A talk on redesigning a small binder for a bacterial RNA ligase

Our target today is a 2'-5' RNA ligase from the bacterium Brachybacterium sp. UMB0905, and the chain we work with may be just one domain of the full protein. Enzymes of this family are named for joining RNA ends through a 2'-5' linkage.

The target's sequence is: MMESGDQLTETVLLLAVPAAEPVVRQHRRELDRSAADGIPAHLTVVYPFKPLEEISEADHERLARIGREHVCLHVEGIRTAWFGDQVLFVEVKAPEEVHALTLDVASAFPEHPPYSGDVPLAQIVPHLTVGAGAPVAALRTAARAVDGALPFSQEVRAMELWAGPPVEGRAQPARWSRVRSYALGS

The binder is a minibinder of 94 residues, mostly helical, with a loop between its third and fourth helices that also reaches the target.

The starting design is: SREERRREFKEELKRLLRMAERADREEDKKLLFKFRRKLRRIAKRAKGFPALHEVAKEVLFILAMGREYSIGGDPTFDDLKEAIEKLRRFLREN

Predicted complex (target, then binder):
């Protein structure tokens, strides 16, 4: 068991989607724990990624190289959708480009597969979460509001590394912040 | 022996099933997370025992559906109920 002063810092690789914020921000604040931790509207590339304290400069350079090998992504949020009846998200057009980035990162860092390996890579669905784990009536209300404000469109120019205290078992929000940005290619 | 190790893994799964049932009954998220962590360790350790490895991976996937795709998303207790039923069936049949 780690001592409290030695707890490793969790990370995520994500694509921030500022154009989604006017549509989803107020709903995410109420319905999505990651918003309470300070994480913006996003598409996940890999979570959890490598603990921050274990990321070397060579690792940062490798991530930067991967970023340059992908073109800037045109992300379009088109409608709400659901995983089961408990996760509300915005479905994005052309998800293959996001998935390709996930595959390249996972290939380069095989000890840190997305979702700890619990989800086969072929079954990962890129998505922009609006809410999870809230009463279904609240999620349905948010879905109607979000659908009425779609679509949004964003050119994503960078993959970002965000870091913060581990999420598991925490009752209260704890601040996550951006640590690095890796430019995507032209 | 190989047969002895197989029995030990089955006993570990039975103990994990009891942990999962308690987590569901008490709606205890910390215990749910502990169950998931221990199940991941069993899945890795049981690679030499295909049936045990496969059921552990299937239960982990049930817990991942719809939840682990979001940062900070947790498995639900409905997911846990489905995971419990899968594990019960396996232990009954094997």

The site on the target is mixed. It has greasy and aromatic residues, among them V12, I39, Y47, F83, V87, Y115 and V119. It has polar ones such as S34, H42, Q86, H127 and T129, and two acidic ones that we will meet often, D118 and E168. In the starting model, binder helix 2 lies near E168, G169, S116 and D118. Helix 3 covers G117 to P120 and Q123, and the loop after it runs over F83, Y115, H127 and the pocket around I39. Every structure and every verdict you will hear about is computed; nobody has measured binding. Each trial makes its edits on the current lead and is judged against it.

Trial 1 is K57L, on binder helix 3, and it is disfavored by the calculation. The lysine's side chain hydrogen-bonds to the backbone of the target's G117. The leucine has no settled position in the model, so we cannot read new contacts for it. A likely reason is that leucine's side chain cannot form hydrogen bonds at all. The starting design remains the current lead.

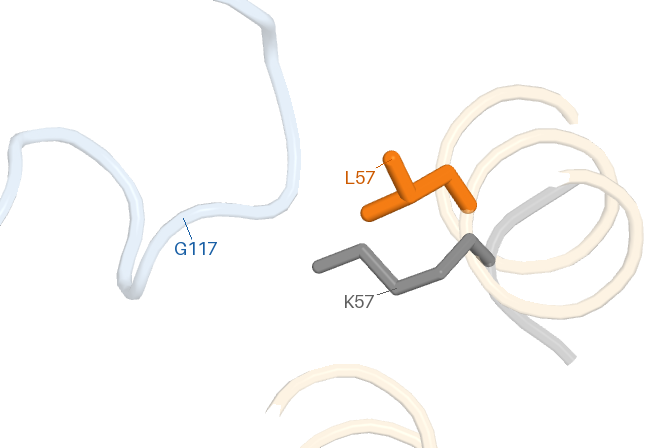
Close-up of K57L beside the target's G117, with the old side chain in gray, the new one in orange and the target in blue. Only one of the repeated predictions is pictured each time, with dashes for its possible hydrogen bonds; the description keeps to bonds found in a majority of the models.

Trial 2 is K30L, on binder helix 2, and it is neither favored nor disfavored by the calculation. Both the lysine and the leucine make only slight contact with the target's G169. Small shifts appear elsewhere: the binder's A64 now touches D118, E68 reaches V119 and bonds through its backbone to Y115, and Y69 loses its packing against Y115. Perhaps position 30 sits too near the edge of the contact for its charge to matter much. The lead is unchanged.

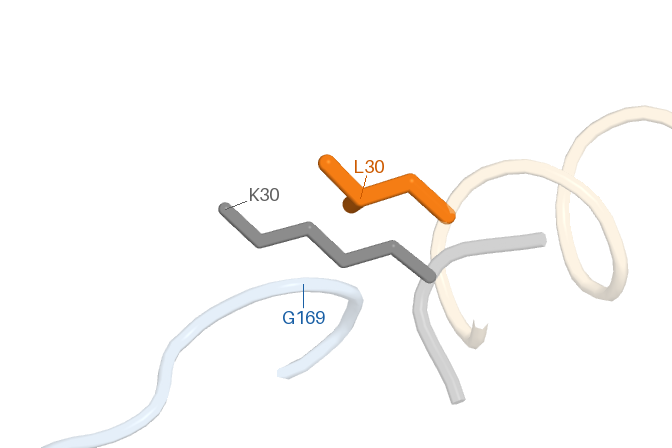
Close-up of K30L beside the target's G169.

Trial 3 stays on helix 2 with R36L, which is disfavored by the calculation. The arginine only grazes the target's D118, and the leucine is not placed with confidence. The plausible loss is charge, since arginine is positive, D118 is negative, and leucine offers nothing to an acid. The edit is dropped.

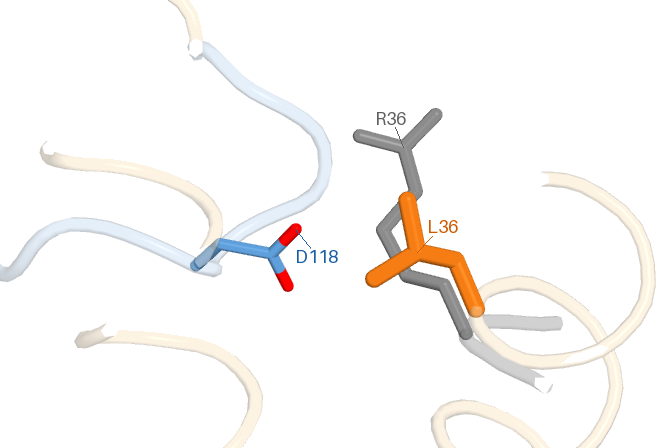
Close-up of R36L beside the target's D118.

Trial 4 is R40Q, and it is strongly disfavored by the calculation. In the current lead, R40 forms a salt bridge with the target's D118 and also rests against S116. The glutamine's position is too uncertain to say what it touches. Glutamine is polar but uncharged, so it cannot replace the salt bridge, and that probably accounts for much of the damage. R40 stays.

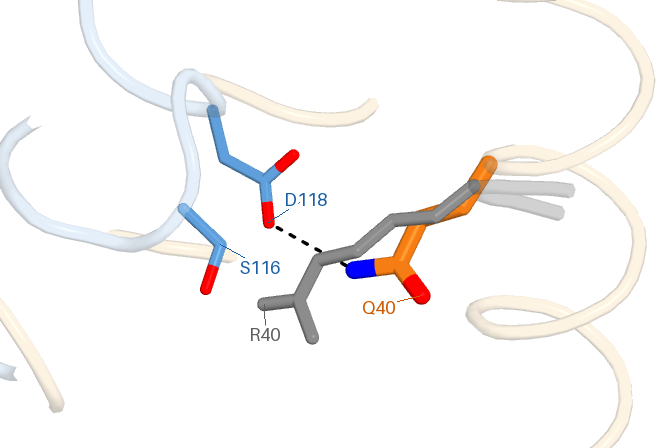
Close-up of R40Q beside the target's S116 and D118.

Trial 5 makes two edits together, F61L on helix 3 and D78Y on helix 4, and the pair is disfavored by the calculation. F61 lies against the target's V119, P120 and Q123, while D78 hydrogen-bonds to Q86. Neither replacement has a reliable pose. Leucine is smaller than phenylalanine and lacks its ring, and tyrosine lacks aspartate's charge, so either edit could be at fault. With no single-edit version to compare, we cannot divide the blame. Both are set aside.

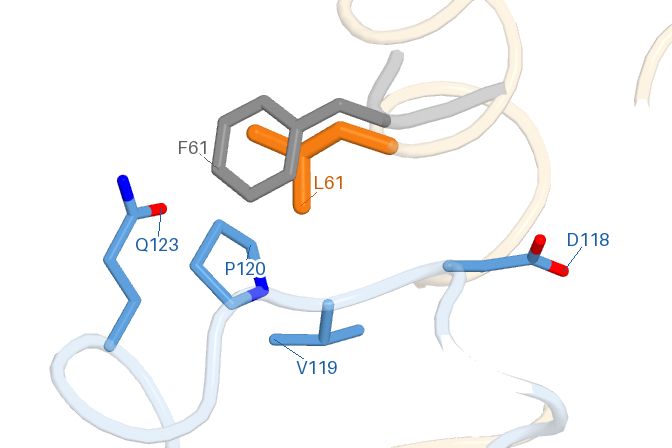
Close-up of F61L beside the target's D118, V119, P120 and Q123.

Trial 6 also pairs two edits, R40K on helix 2 and I71S in the loop, and the calculation strongly disfavors them. R40 has the salt bridge to D118 that we have just discussed. I71 is buried among the target's V12, S34, I39, H42 and Y47. Neither new side chain is confidently positioned. Lysine keeps the positive charge, whereas serine is small and polar where isoleucine is greasy, so the serine is a reasonable suspect. That is only a suspicion, because the edits were never separated. The current lead is still the starting design.

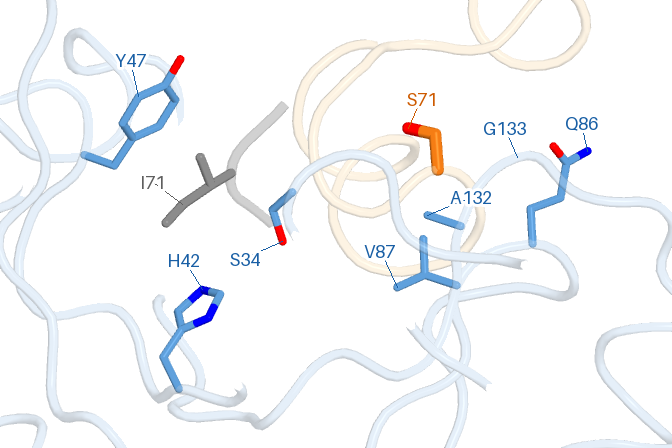
Close-up of I71S, laid onto the earlier design's pose, with the target's S34, H42, Y47, Q86, V87, A132 and G133.

Trial 7 is R37K, on helix 2, and the calculation leaves it level with the current lead. R37 forms a salt bridge with the target's E168. The lysine shows no lasting contact there, yet the prediction hardly moves. It may be enough to keep a positive charge in the neighborhood of that acid. The arginine is retained.

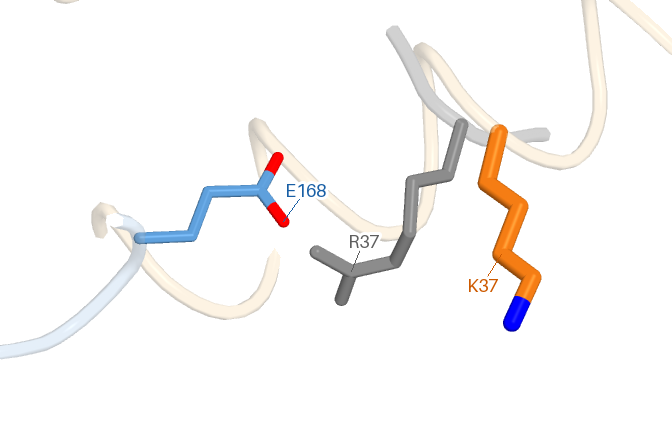
Close-up of R37K beside the target's E168.

Trial 8 goes to the loop with two edits, M65K and Y69M, and together they are favored by the calculation. Residue 65 has no steady contact with the target before or after. Y69 sits against F83, Y115, V119 and H127, with backbone hydrogen bonds to Y115 and H127. M69 keeps F83 and H127, including the backbone bond to H127, but gives up the rest. So the pair is predicted to do better while showing fewer contacts, and the contacts do not tell us why. Both edits are carried forward, and this design is the new current lead.

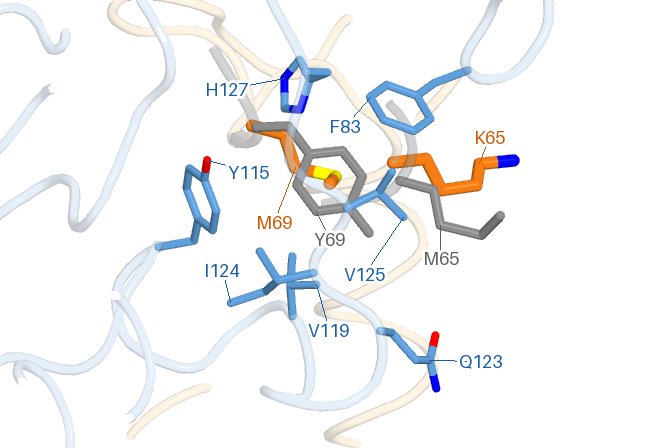
Close-up of Y69M and M65K with the target's F83, Y115, V119, Q123, I124, V125 and H127.

Trial 9 is G66F, in the same loop, and the calculation rates it about even. The glycine lightly brushes the target's F83 and V87. The phenylalanine makes fuller contact with F83 and G84. An aromatic ring against an aromatic residue sounds attractive, but here the added contact brings no predicted gain, and the model does not show what offsets it. Glycine stays at 66.

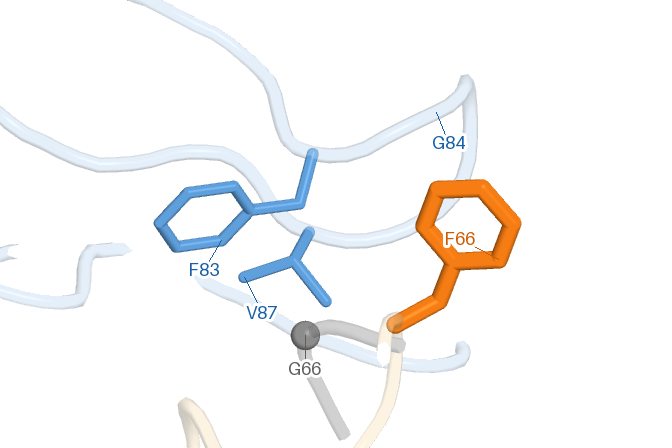
Close-up of G66F beside the target's F83, G84 and V87.

Trial 10 is L60M, on helix 3, and it is strongly disfavored by the calculation. L60 lies against the target's D118, and the methionine has no dependable position. Both side chains are greasy and similar in size, so the listed contacts do not explain so large a drop. The leucine is kept.

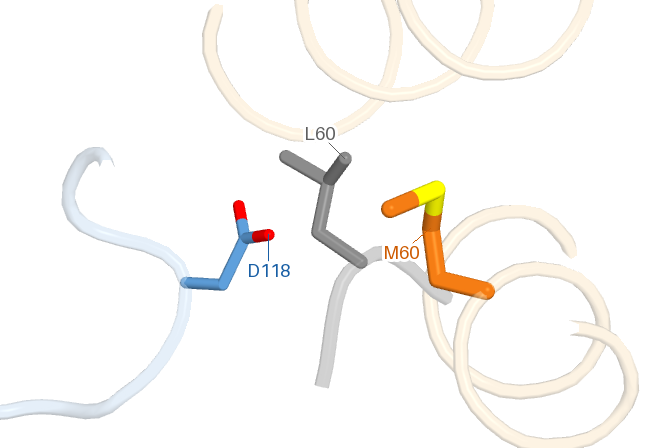
Close-up of L60M beside the target's D118.

Trial 11 returns to position 37 with R37I, and this one is disfavored by the calculation. The salt bridge to the target's E168 disappears, and the isoleucine finds no stable contact in its place. Set beside R37K, which also lost the contact but kept the charge and held level, this suggests that the positive charge is what counts. The lead does not change.

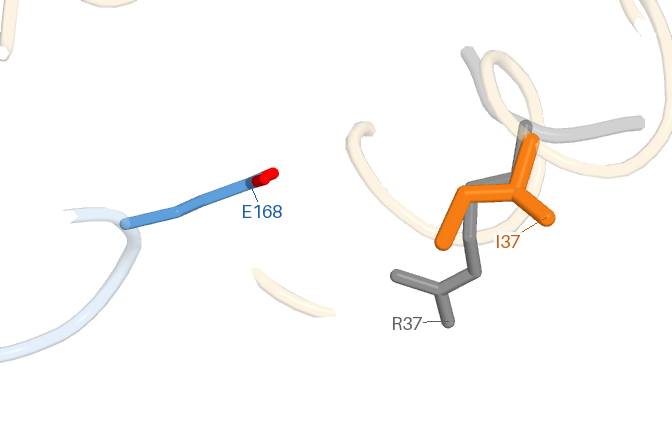
Close-up of R37I beside the target's E168.

Trial 12 is R67G, in the loop, and it is favored by the calculation. Both the arginine and the glycine make only faint contact with the target's V87. Nearby, the binder's M69 now packs against V119, while E68 lets go of Y115. One possible reading is that the bulky, charged arginine was contributing little here, but the contacts do not settle it. R67G joins the current lead.

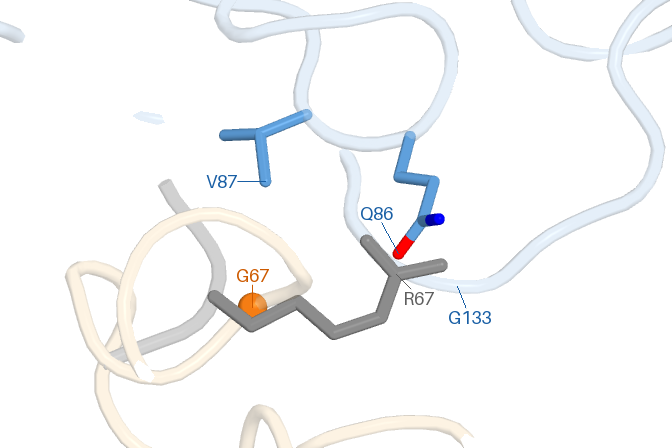
Close-up of R67G beside the target's Q86, V87 and G133.

Trial 13 combines E68G in the loop with D78E on helix 4, and the pair is favored by the calculation. E68 is a negative residue held close to the target's negative D118. Glycine removes that charge and lightly touches Y115. In the current lead, D78 has no steady contact with the target, and neither does E78. Relief of the repulsion at 68 is the natural inference, though the two edits were not tested apart. Both go into the new current lead.

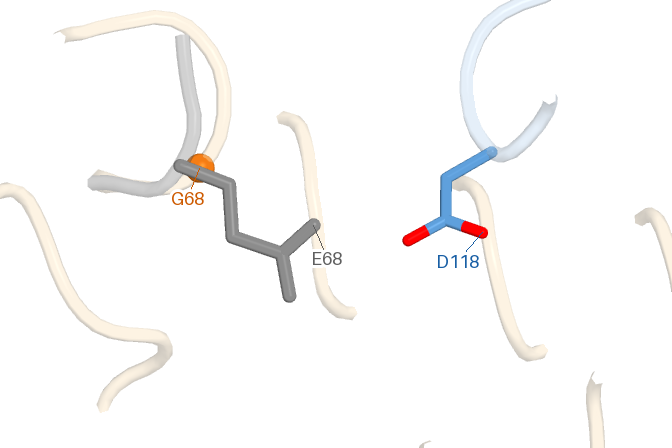
Close-up of E68G beside the target's D118.

Trial 14 pairs two loop edits, G66H and S70W, and they are disfavored by the calculation. Like the glycine, H66 makes only light contact around F83, Q86 and V87, adding G84. S70 packs against the target's T129, while W70 moves onto V87 and A132. Tryptophan is far larger than serine, and its bulk may disturb a fit that serine allows, but the histidine could share the blame. Neither is kept.

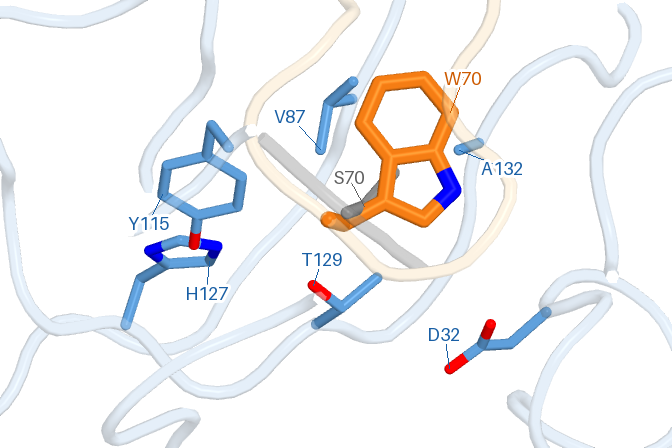
Close-up of S70W beside the target's D32, V87, Y115, H127, T129 and A132.

Trial 15 goes back to position 57 with K57Q, and it is favored by the calculation. The glutamine's side chain keeps the hydrogen bond to the backbone of the target's G117, which leucine could not make. Elsewhere, the binder's K65 picks up a hydrogen bond to Q86. Together with the leucine trial, this suggests the position needs a polar side chain more than a charged one. K57Q enters the current lead.

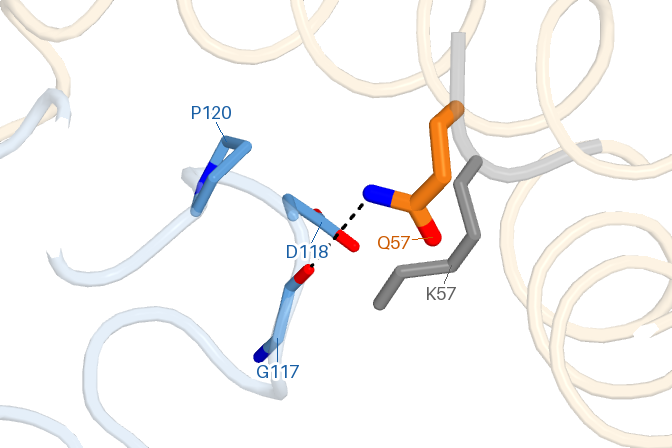
Close-up of K57Q beside the target's G117, D118 and P120.

Trial 16 makes two edits, A64V on helix 3 and D79N on helix 4, and the pair is strongly disfavored by the calculation. A64 lightly touches the target's D118 and V119, and the valine has no steady contact. D79 hydrogen-bonds to Q86, and the asparagine only skims it. K65 also loses its bond to Q86. M69 gains contacts with F83, V119 and H127, but these do not rescue the prediction. The weakened hold on Q86 may be part of the story, yet the edits cannot be separated. The current lead stands.

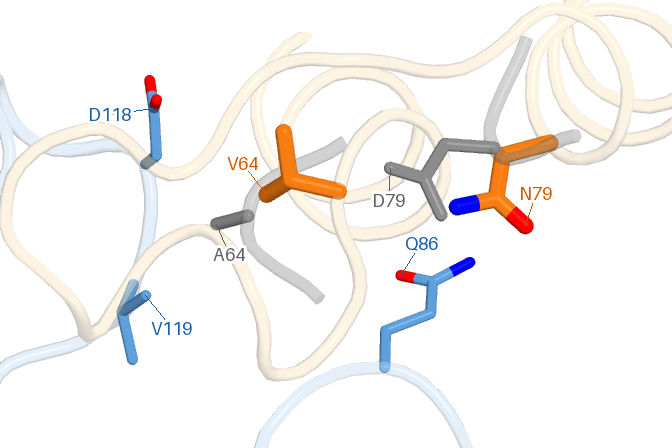
Close-up of A64V and D79N with the target's Q86, D118 and V119.

That was the last trial, so the overall best is the design from trial 15. It carries K57Q, M65K, R67G, E68G, Y69M and D78E, and the calculation strongly favors it over the start.

The final sequence is: SREERRREFKEELKRLLRMAERADREEDKKLLFKFRRKLRRIAKRAKGFPALHEVAQEVLFILAKGGGMSIGGDPTFEDLKEAIEKLRRFLREN

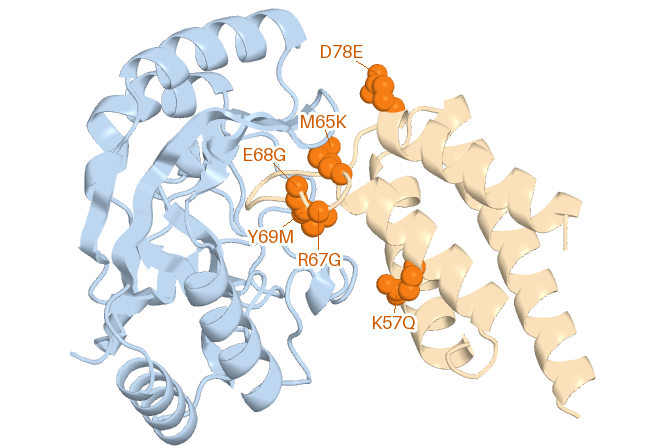
The whole final complex, with the target in pale blue, the binder in pale orange, and the side chains that differ from the start as orange spheres.

So what does this target want from a binder? The predictions favor positive charge on helix 2, facing the target's acids. In the final model R36 and R37 both bridge to E168, and R40 bridges to D118. Greasy or uncharged replacements fare worse at all three positions where they were tried, while lysine is tolerated at 37 and remains untested on its own at 40. Helix 3 needs a side chain at 57 that can hydrogen-bond to G117, and glutamine serves better than lysine. It also favors leucine at 60, for reasons we cannot yet see, and probably the aromatic F61 against V119 and P120.

In the loop, the predictions favor I71 in its greasy pocket, small residues at 67 and 68, and probably a small one at 70. Methionine at 69 and lysine at 65 come as a favored pair, and in the final model K65 and D79 both hydrogen-bond to Q86. What to avoid is losing positive charge near D118 and E168, putting negative charge beside D118, and assuming that more contact means a better design: G66F gained contact without gaining in the prediction. Where edits traveled together, as at 61, 64, 70, 71 and 79, treat the lesson as a lead to test, one edit at a time.